# Shaping a minibinder for a DUF7673 family protein

Let's begin with the surface our binder covers. The target, a DUF7673 family protein from Burkholderiaceae, presents helices bearing aromatic and aliphatic side chains, a short glycine-containing turn, and loops from both ends of its chain. A 72-residue minibinder lies across this patch, mainly using its second and third helices and the loop between them.

Here is the target: MNYTANQHRASRLKKLPPLRERFATDSGAQAAHRLFDICWRHAGGSTSPVAEFLVGLYNKNYAGGDPAWLCKWTDDATFDDIIATMRWIRANSQYEIHHVCSGDGGAVMLELMQRFELWPRREPE

And here is the starting binder: MSKKEKREELLRIAEKLYKEAKEAGDEDSALAFKLLIDDLKISEDPDLDTIAPVMVELYIEFMESIAEKEAQ

Structure prediction before any mutation:
């Protein structure tokens, strides 16, 4: 079994876990959760920069999100959610971004990285 | 095995594998194990039916990576 193979694996998390209860009235956490939801419902295209943004908030060595793309090629609602997410993580640096998801936030982040082919990192040859 | 006992056993295994991955310089595997450790420690009610198979898969991939390097 070779993890770097081109095979797409079936998603183990079919349904995105809901927003974590402690953040139920937190508009920034709600914004972040909507960004995860967009990535869960759509693959490729304009969602790839959003996925890279979320992964980069967790670990810069895997992605970073292209600022030009996030600014120019997202709709107003998605852009507002990106700004709110950045404000939330800045104000809540004791958490990881995927902690906005209830239960299995770490599994959510890993699944996101796998769906968008951001994990594992391929070494340049 | 109770859910609490299964959770604790998975956590011990994940922490061991995380350390081994770090020692081997396998940062990709280490990150994946760390994400599962986070769930096992922080979640009020982790989905062990999801976490356990993912951990087994990651373990197999990690061991195969080591074996391939030793065979070269």
């Amino acid at each position: 079994m070779n993890y770097t193979a081109n095979q797409h694996r079936a998603s183990r998390l079919k349904k995105l876990p809901p927003l974590r209860e402690r953040f139920a009235t937190d508009s920034g956490a709600q914004a972040a959760h909507r960004l995860f939801d967009i990535c869960w419902r759509h693959a490729g295209g304009s969602t790839s920069p959003v996925a890279e943004f979320l992964v980069g908030l967790y670990n810069k060595n895997y992605a970073g999100g292209d600022p030009a793309w996030l600014c120019k090629w997202t709709d107003d609602a998605t852009f507002d959610d990106i700004i709110a997410t950045m404000r939330w993580i800045r104000a809540n640096s004791q958490y990881e971004i995927h902690h906005v998801c209830s239960g299995d936030g770490g599994a959510v982040m890993l699944e996101l990285m796998q769906r968008f082919e951001l994990w594992p990192r391929r070494e340049p040859e | 095995m109770s859910k609490k006992e299964k959770r604790e056993e998975l956590l011990r295994i994940a922490e061991k594998l995380y350390k081994e991955a770090k020692e081997a310089g396998d940062e990709d595997s280490a990150l994946a194990f760390k994400l599962l450790i986070d769930d096992l420690k922080i979640s009020e009610d982790p989905d062990l039916d999801t976490i356990a198979p993912v951990m087994v898969e990651l373990y197999i991939e990690f061991m195969e990576s080591i074996a391939e390097k030793e065979a070269q």

Every structure, and every verdict on whether binding rises, falls or holds, comes from computation rather than measurement. We compare each mutant with the current lead, initially the starting binder. Substitutions always refer to the binder.

## L31I, A32S and V54L

In helix 2, L31 rests against the target's Y58, N59, Y62 and M113, and A32 against its L110 and W119. In helix 3, V54 meets target R12. Together, these substitutions are predicted to strongly disfavor binding. No reliable pose emerges, so we cannot single out a culprit.

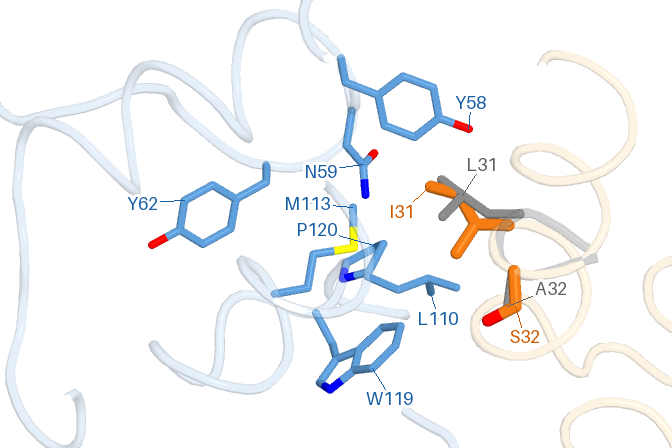
L31I and A32S near target Y58, Y62, L110 and W119, with old side chains gray, new ones orange and target residues blue. The close-ups each come from a single predicted structure, whose polar contacts are dashed; some don't hold up in repeat predictions, and the text doesn't count them.

## L35F

One turn along, L35 sits among target Y58, G106, M109 and L110. The mutant bearing L35F underperforms the current lead in the prediction. The ring also reaches target H98 and M113, while binder L31 loses target N59. Perhaps the extra bulk disturbs neighboring packing.

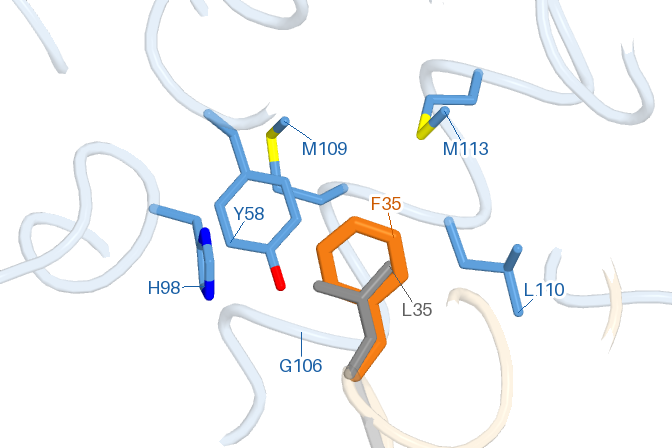
L35F with target Y58, H98, G106, M109, L110 and M113.

## D28L

D28, in helix 2, hydrogen-bonds to target Y62, W119 and the R121 backbone, and lies against P120. Following D28L, the modelled complex is far less stable, with no trustworthy pose. Leucine's side chain cannot hydrogen-bond, so a polar anchor has probably gone.

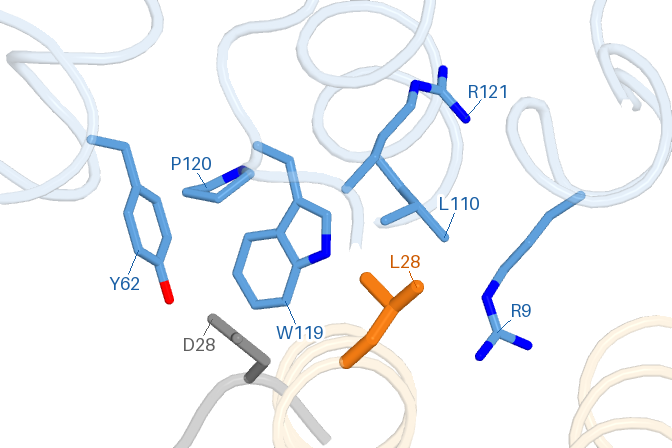
D28L with target Y62, W119, P120 and R121.

## P46V

P46, in the binder's loop, only grazes target D104. With P46V, predicted engagement intensifies, and this mutant becomes the current lead. Valine merely brushes target G103 and D104, while binder D38 and D39 rearrange their contacts. The contacts offer no clear explanation, though removing proline may let the loop relax.

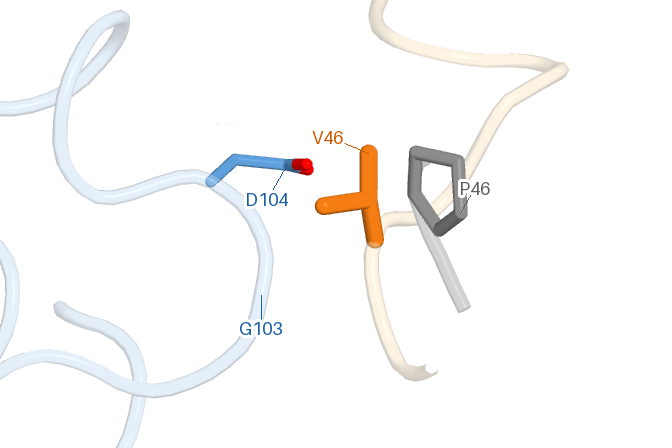
P46V beside target G103 and D104.

## L31Y

We return to L31, against target Y58, N59, Y62 and M113. Computationally, L31Y seems to hurt binding badly. Tyrosine keeps those neighbors and adds target W119, but its large, polar-tipped ring may fit poorly here. More contact need not mean a better fit.

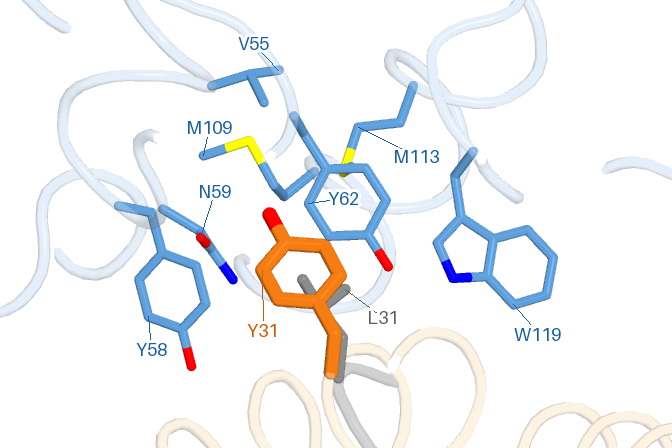
L31Y with target Y58, N59, Y62, M113 and W119.

## S43Y

In the current lead, the loop residue S43 hydrogen-bonds to target R20. S43Y is predicted to strongly favor binding, and we carry it forward. Tyrosine lies against target R20, H99 and the stretch from C101 to G105, hydrogen-bonding to the backbone of C101 and G105. Binder L36 and D39 also pick up target A107. The ring likely fills space serine leaves empty, while its hydroxyl can reach exposed backbone.

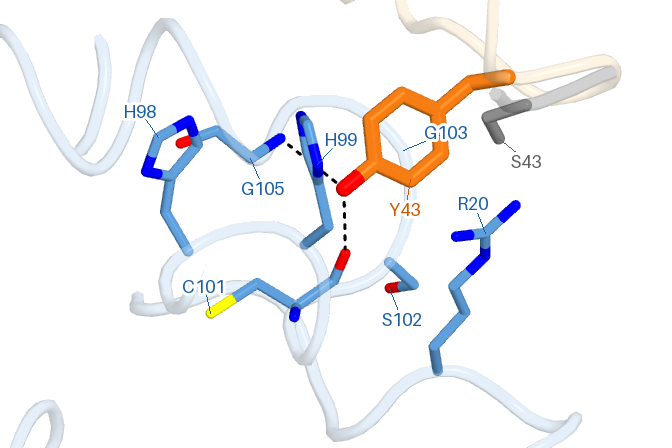
S43Y with target R20, H99, C101, S102, G103 and G105.

## D28L, V46T and E61H

D28 holds target Y62, W119, P120 and R121. V46 skims target G103 and D104, and E61, in helix 3, skims target W119. This mutant falls far short of the current lead in the model. The pose shifts: L28 moves toward target N2, Y3 and N6, H61 meets target A5, and T46 has no steady partner. D28L is a suspect, given its showing alone, but the effects are entangled.

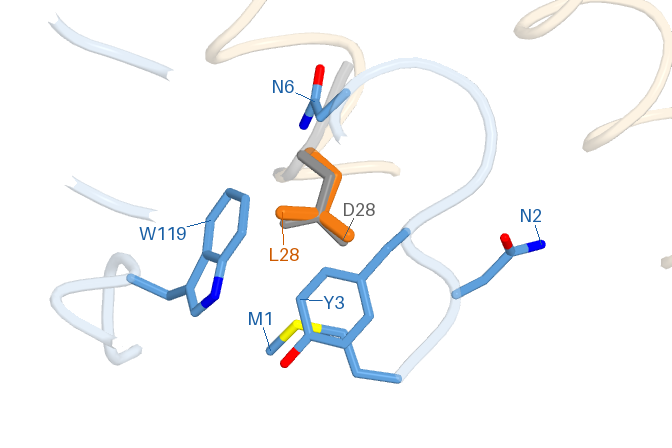
D28L near target N2, Y3, N6 and W119, with the old binder laid onto the new pose.

## D47N

The loop's D47 makes a backbone hydrogen bond to target D104, placing like charges close together. Following D47N, the computed complex is about equally stable, so the lead stands. The bond survives and the repulsion goes, suggesting that this charge costs little.

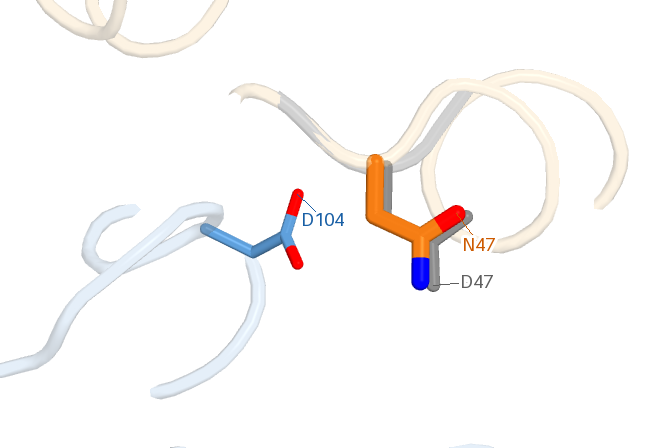
D47N beside target D104.

## T50I, P53E and E61H

Along helix 3, T50 touches target L13 and D104, while P53 and E61 graze target R12 and W119, respectively. Modelled engagement by this mutant intensifies, and all three substitutions join the current lead. I50 adds target R12 to its packing, E53 meets target Y3 and forms a salt bridge with R12, and H61 settles against target W119. Binder E57 gives up its own bridge to that arginine. Better nonpolar packing and charge pairing may both contribute, but we cannot divide the credit.

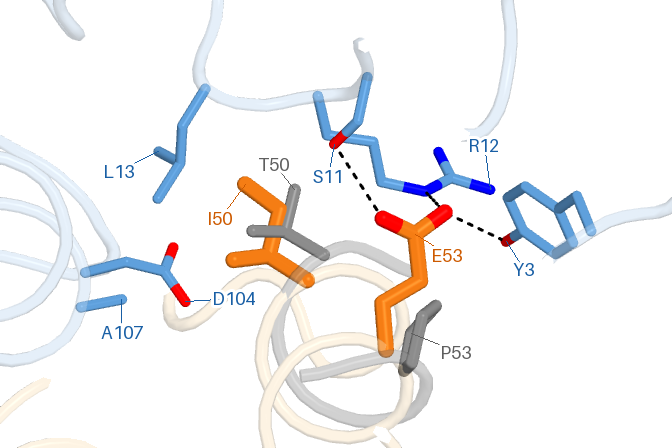
T50I and P53E with target Y3, R12, L13 and D104.

## D49N

D49, in helix 3, makes only glancing contact with target R12. In the calculation, D49N seems to matter little, and we keep the lead. Asparagine finds no steady partner, consistent with a peripheral position.

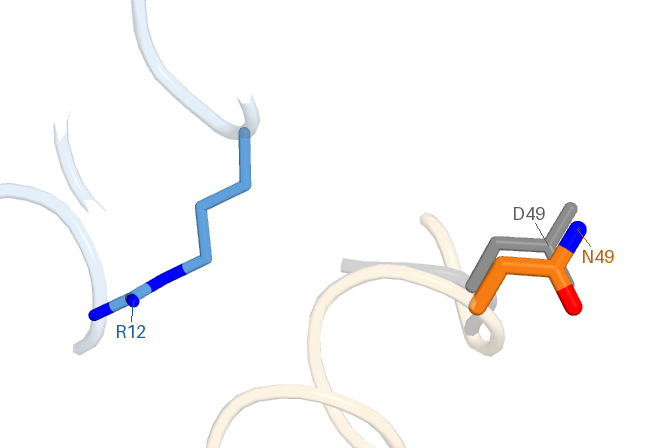
D49N near target R12.

## L31I, A32Q and Y43M

L31 occupies its site by target Y58 and Y62, A32 faces target L110 and W119, and Y43 grips the target's turn from C101 to G105. Applied to the current lead, these substitutions are expected to disfavor binding sharply. The pose moves, with I31 sliding toward target W119 and P120 and Q32 bonding to target N6 and R9. M43 touches target R20, Y95 and H99 but lacks tyrosine's hydrogen bonds, and binder D28 loses target Y62. Both ends of the interface are disturbed, so blame remains unassigned.

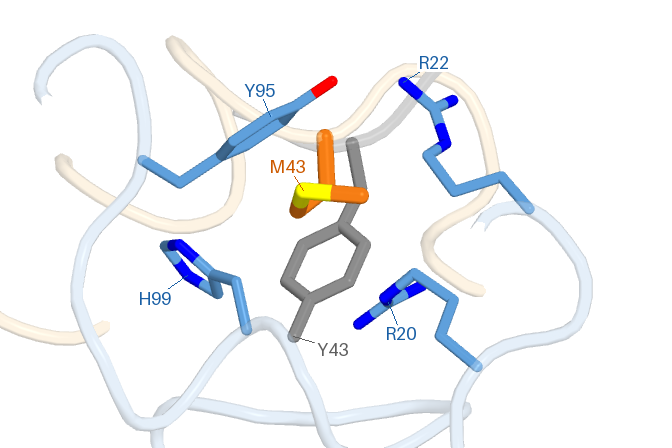
Y43M near target R20, Y95 and H99, with the old binder laid onto the new pose.

## V46N

V46 lightly touches target G103 and D104. The V46N mutant is predicted to perform much like the current lead, which stays. Asparagine hydrogen-bonds to both residues, but those bonds may only replace ones made with water. This fits the idea that losing proline matters more than what replaces it.

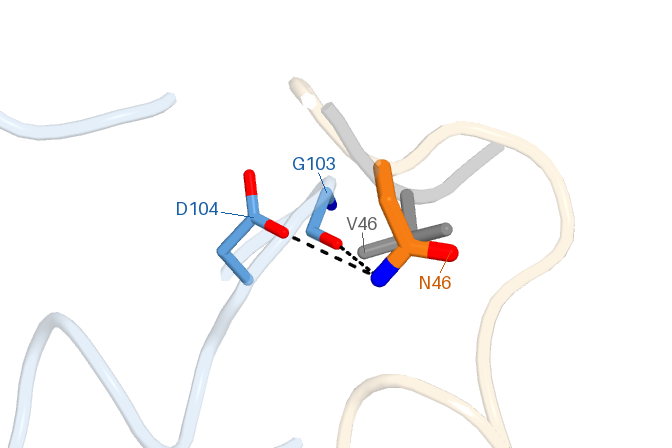
V46N with target G103 and D104.

## I60F

I60, in helix 3, has no steady contact with the target. Following I60F, the modelled complex is about as stable, and we leave the lead alone. Phenylalanine finds no lasting partner either, presumably explaining the indifference.

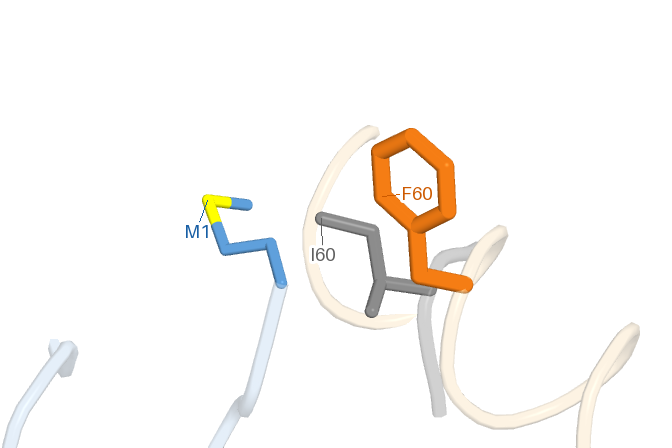
I60F with target M1.

## L31W, I50Q and E57W

L31 contacts target Y58, N59, Y62 and M113, and I50 contacts target R12, L13 and D104. E57, in helix 3, now has no steady partner. Predicted engagement by this mutant wanes. W31 loses target Y58 and M113 and reaches N61 and R121. Q50 keeps target L13 and hydrogen-bonds to D104, while W57 finds target A5, H8, Q114 and W119. The new contacts may not repay the lost packing, though no substitution is isolated.

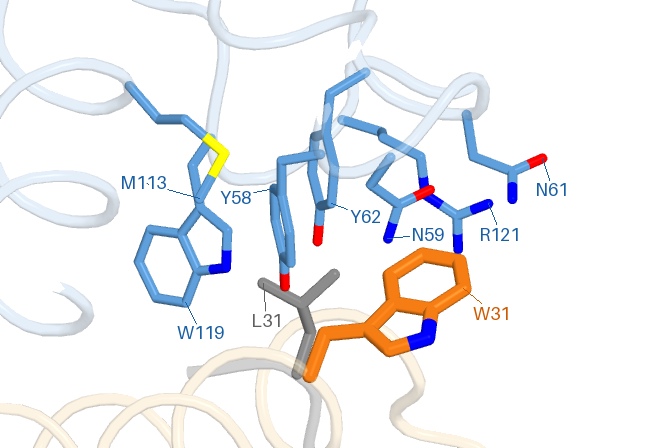
L31W with target Y58, N59, N61, Y62, M113 and R121.

## I50S

Now consider I50 alone, nestled against target R12, L13 and D104. In the prediction, I50S seems to hurt binding severely. Serine loses target L13 and scarcely reaches the other two. We can infer that nonpolar bulk matters here, although this does not tell us how much isoleucine gains over threonine.

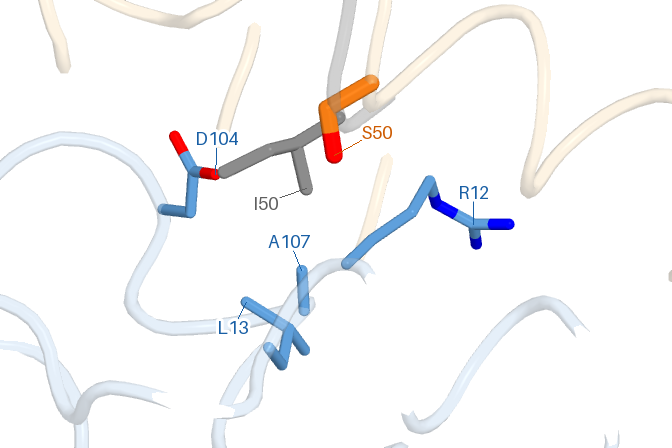
I50S with target R12, L13 and D104.

## V56K

V56, in helix 3, just brushes target M1. V56K is computed to be roughly binding-neutral and is not kept. Lysine makes no steady contact and can probably leave its charge in water.

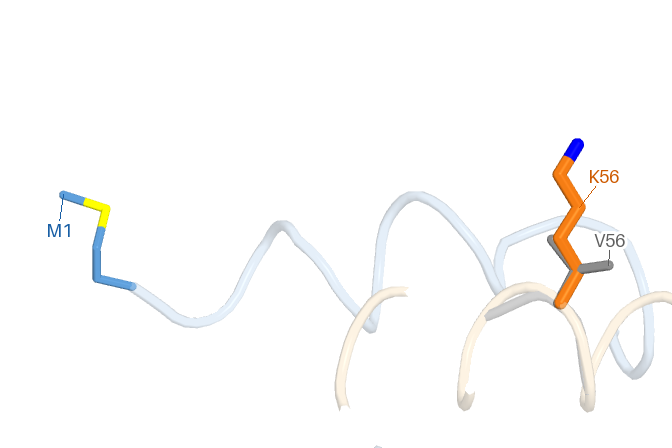
V56K near target M1.

## L35M

In the current lead, L35 contacts target Y58, H98, G106, M109 and L110. The modelled L35M mutant performs about as well, so leucine stays. Methionine retains all but H98, while binder L31 loses some packing. A flexible chain near leucine's size seems easier to accommodate than phenylalanine's rigid ring.

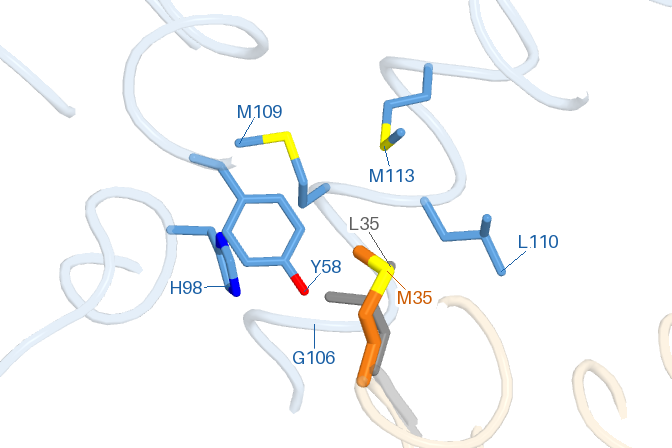
L35M with target Y58, H98, G106, M109 and L110.

## E27L, A32D and L36F

In helix 2, E27 grazes target Y62, A32 meets target L110 and W119, and L36 rests on target A107. Following these substitutions, the predicted complex is far less stable, and no dependable pose appears. Burying aspartate against nonpolar side chains is a plausible cause, but either other substitution could contribute.

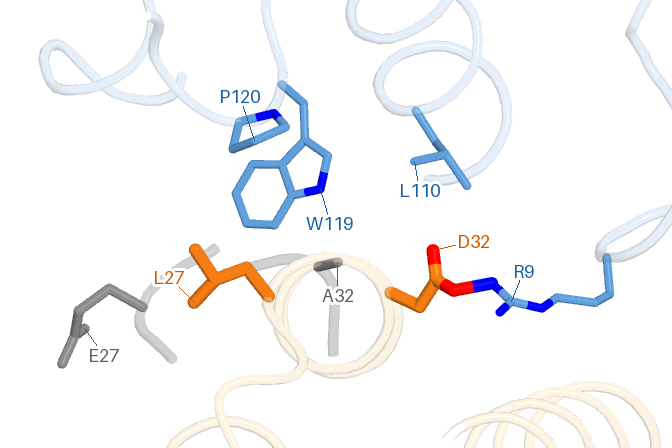
A32D and E27L near target R9, L110, W119 and P120.

## What this target wants

The best design carries S43Y, P46V, T50I, P53E and E61H. Its interface is modelled with confidence, and it is predicted to bind far better than the starting binder.

Here is its sequence: MSKKEKREELLRIAEKLYKEAKEAGDEDSALAFKLLIDDLKIYEDVDLDIIAEVMVELYIHFMESIAEKEAQ

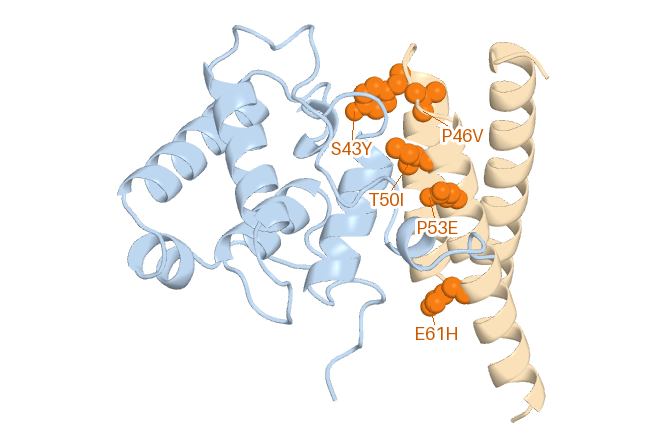
The whole final complex, with the target pale blue, the binder pale orange and side chains that differ from the start as orange spheres.

So what do the predictions favor? On binder helix 2, they favor aspartate at 28 for hydrogen bonding near target Y62 and R121, leucine at 31, and leucine or methionine at 35. Alanine at 32 is the cautious choice against target L110 and W119, though its replacements appear only in combinations.

In the binder's loop, they favor tyrosine at 43, which joins D39 in bonding to the backbone around the target's turn, and valine or asparagine over proline at 46. On helix 3, they favor isoleucine at 50 against target L13, in the company of glutamate at 53 by target R12 and histidine at 61 by target W119. Binder positions 47, 49, 56 and 60 tolerate the substitutions tried.

The predictions argue against aromatic rings at binder positions 31 and 35, a nonpolar replacement at 28, and a small polar residue at 50. This surface appears to reward side chains that fit the available space, and extra contacts alone are no promise of that.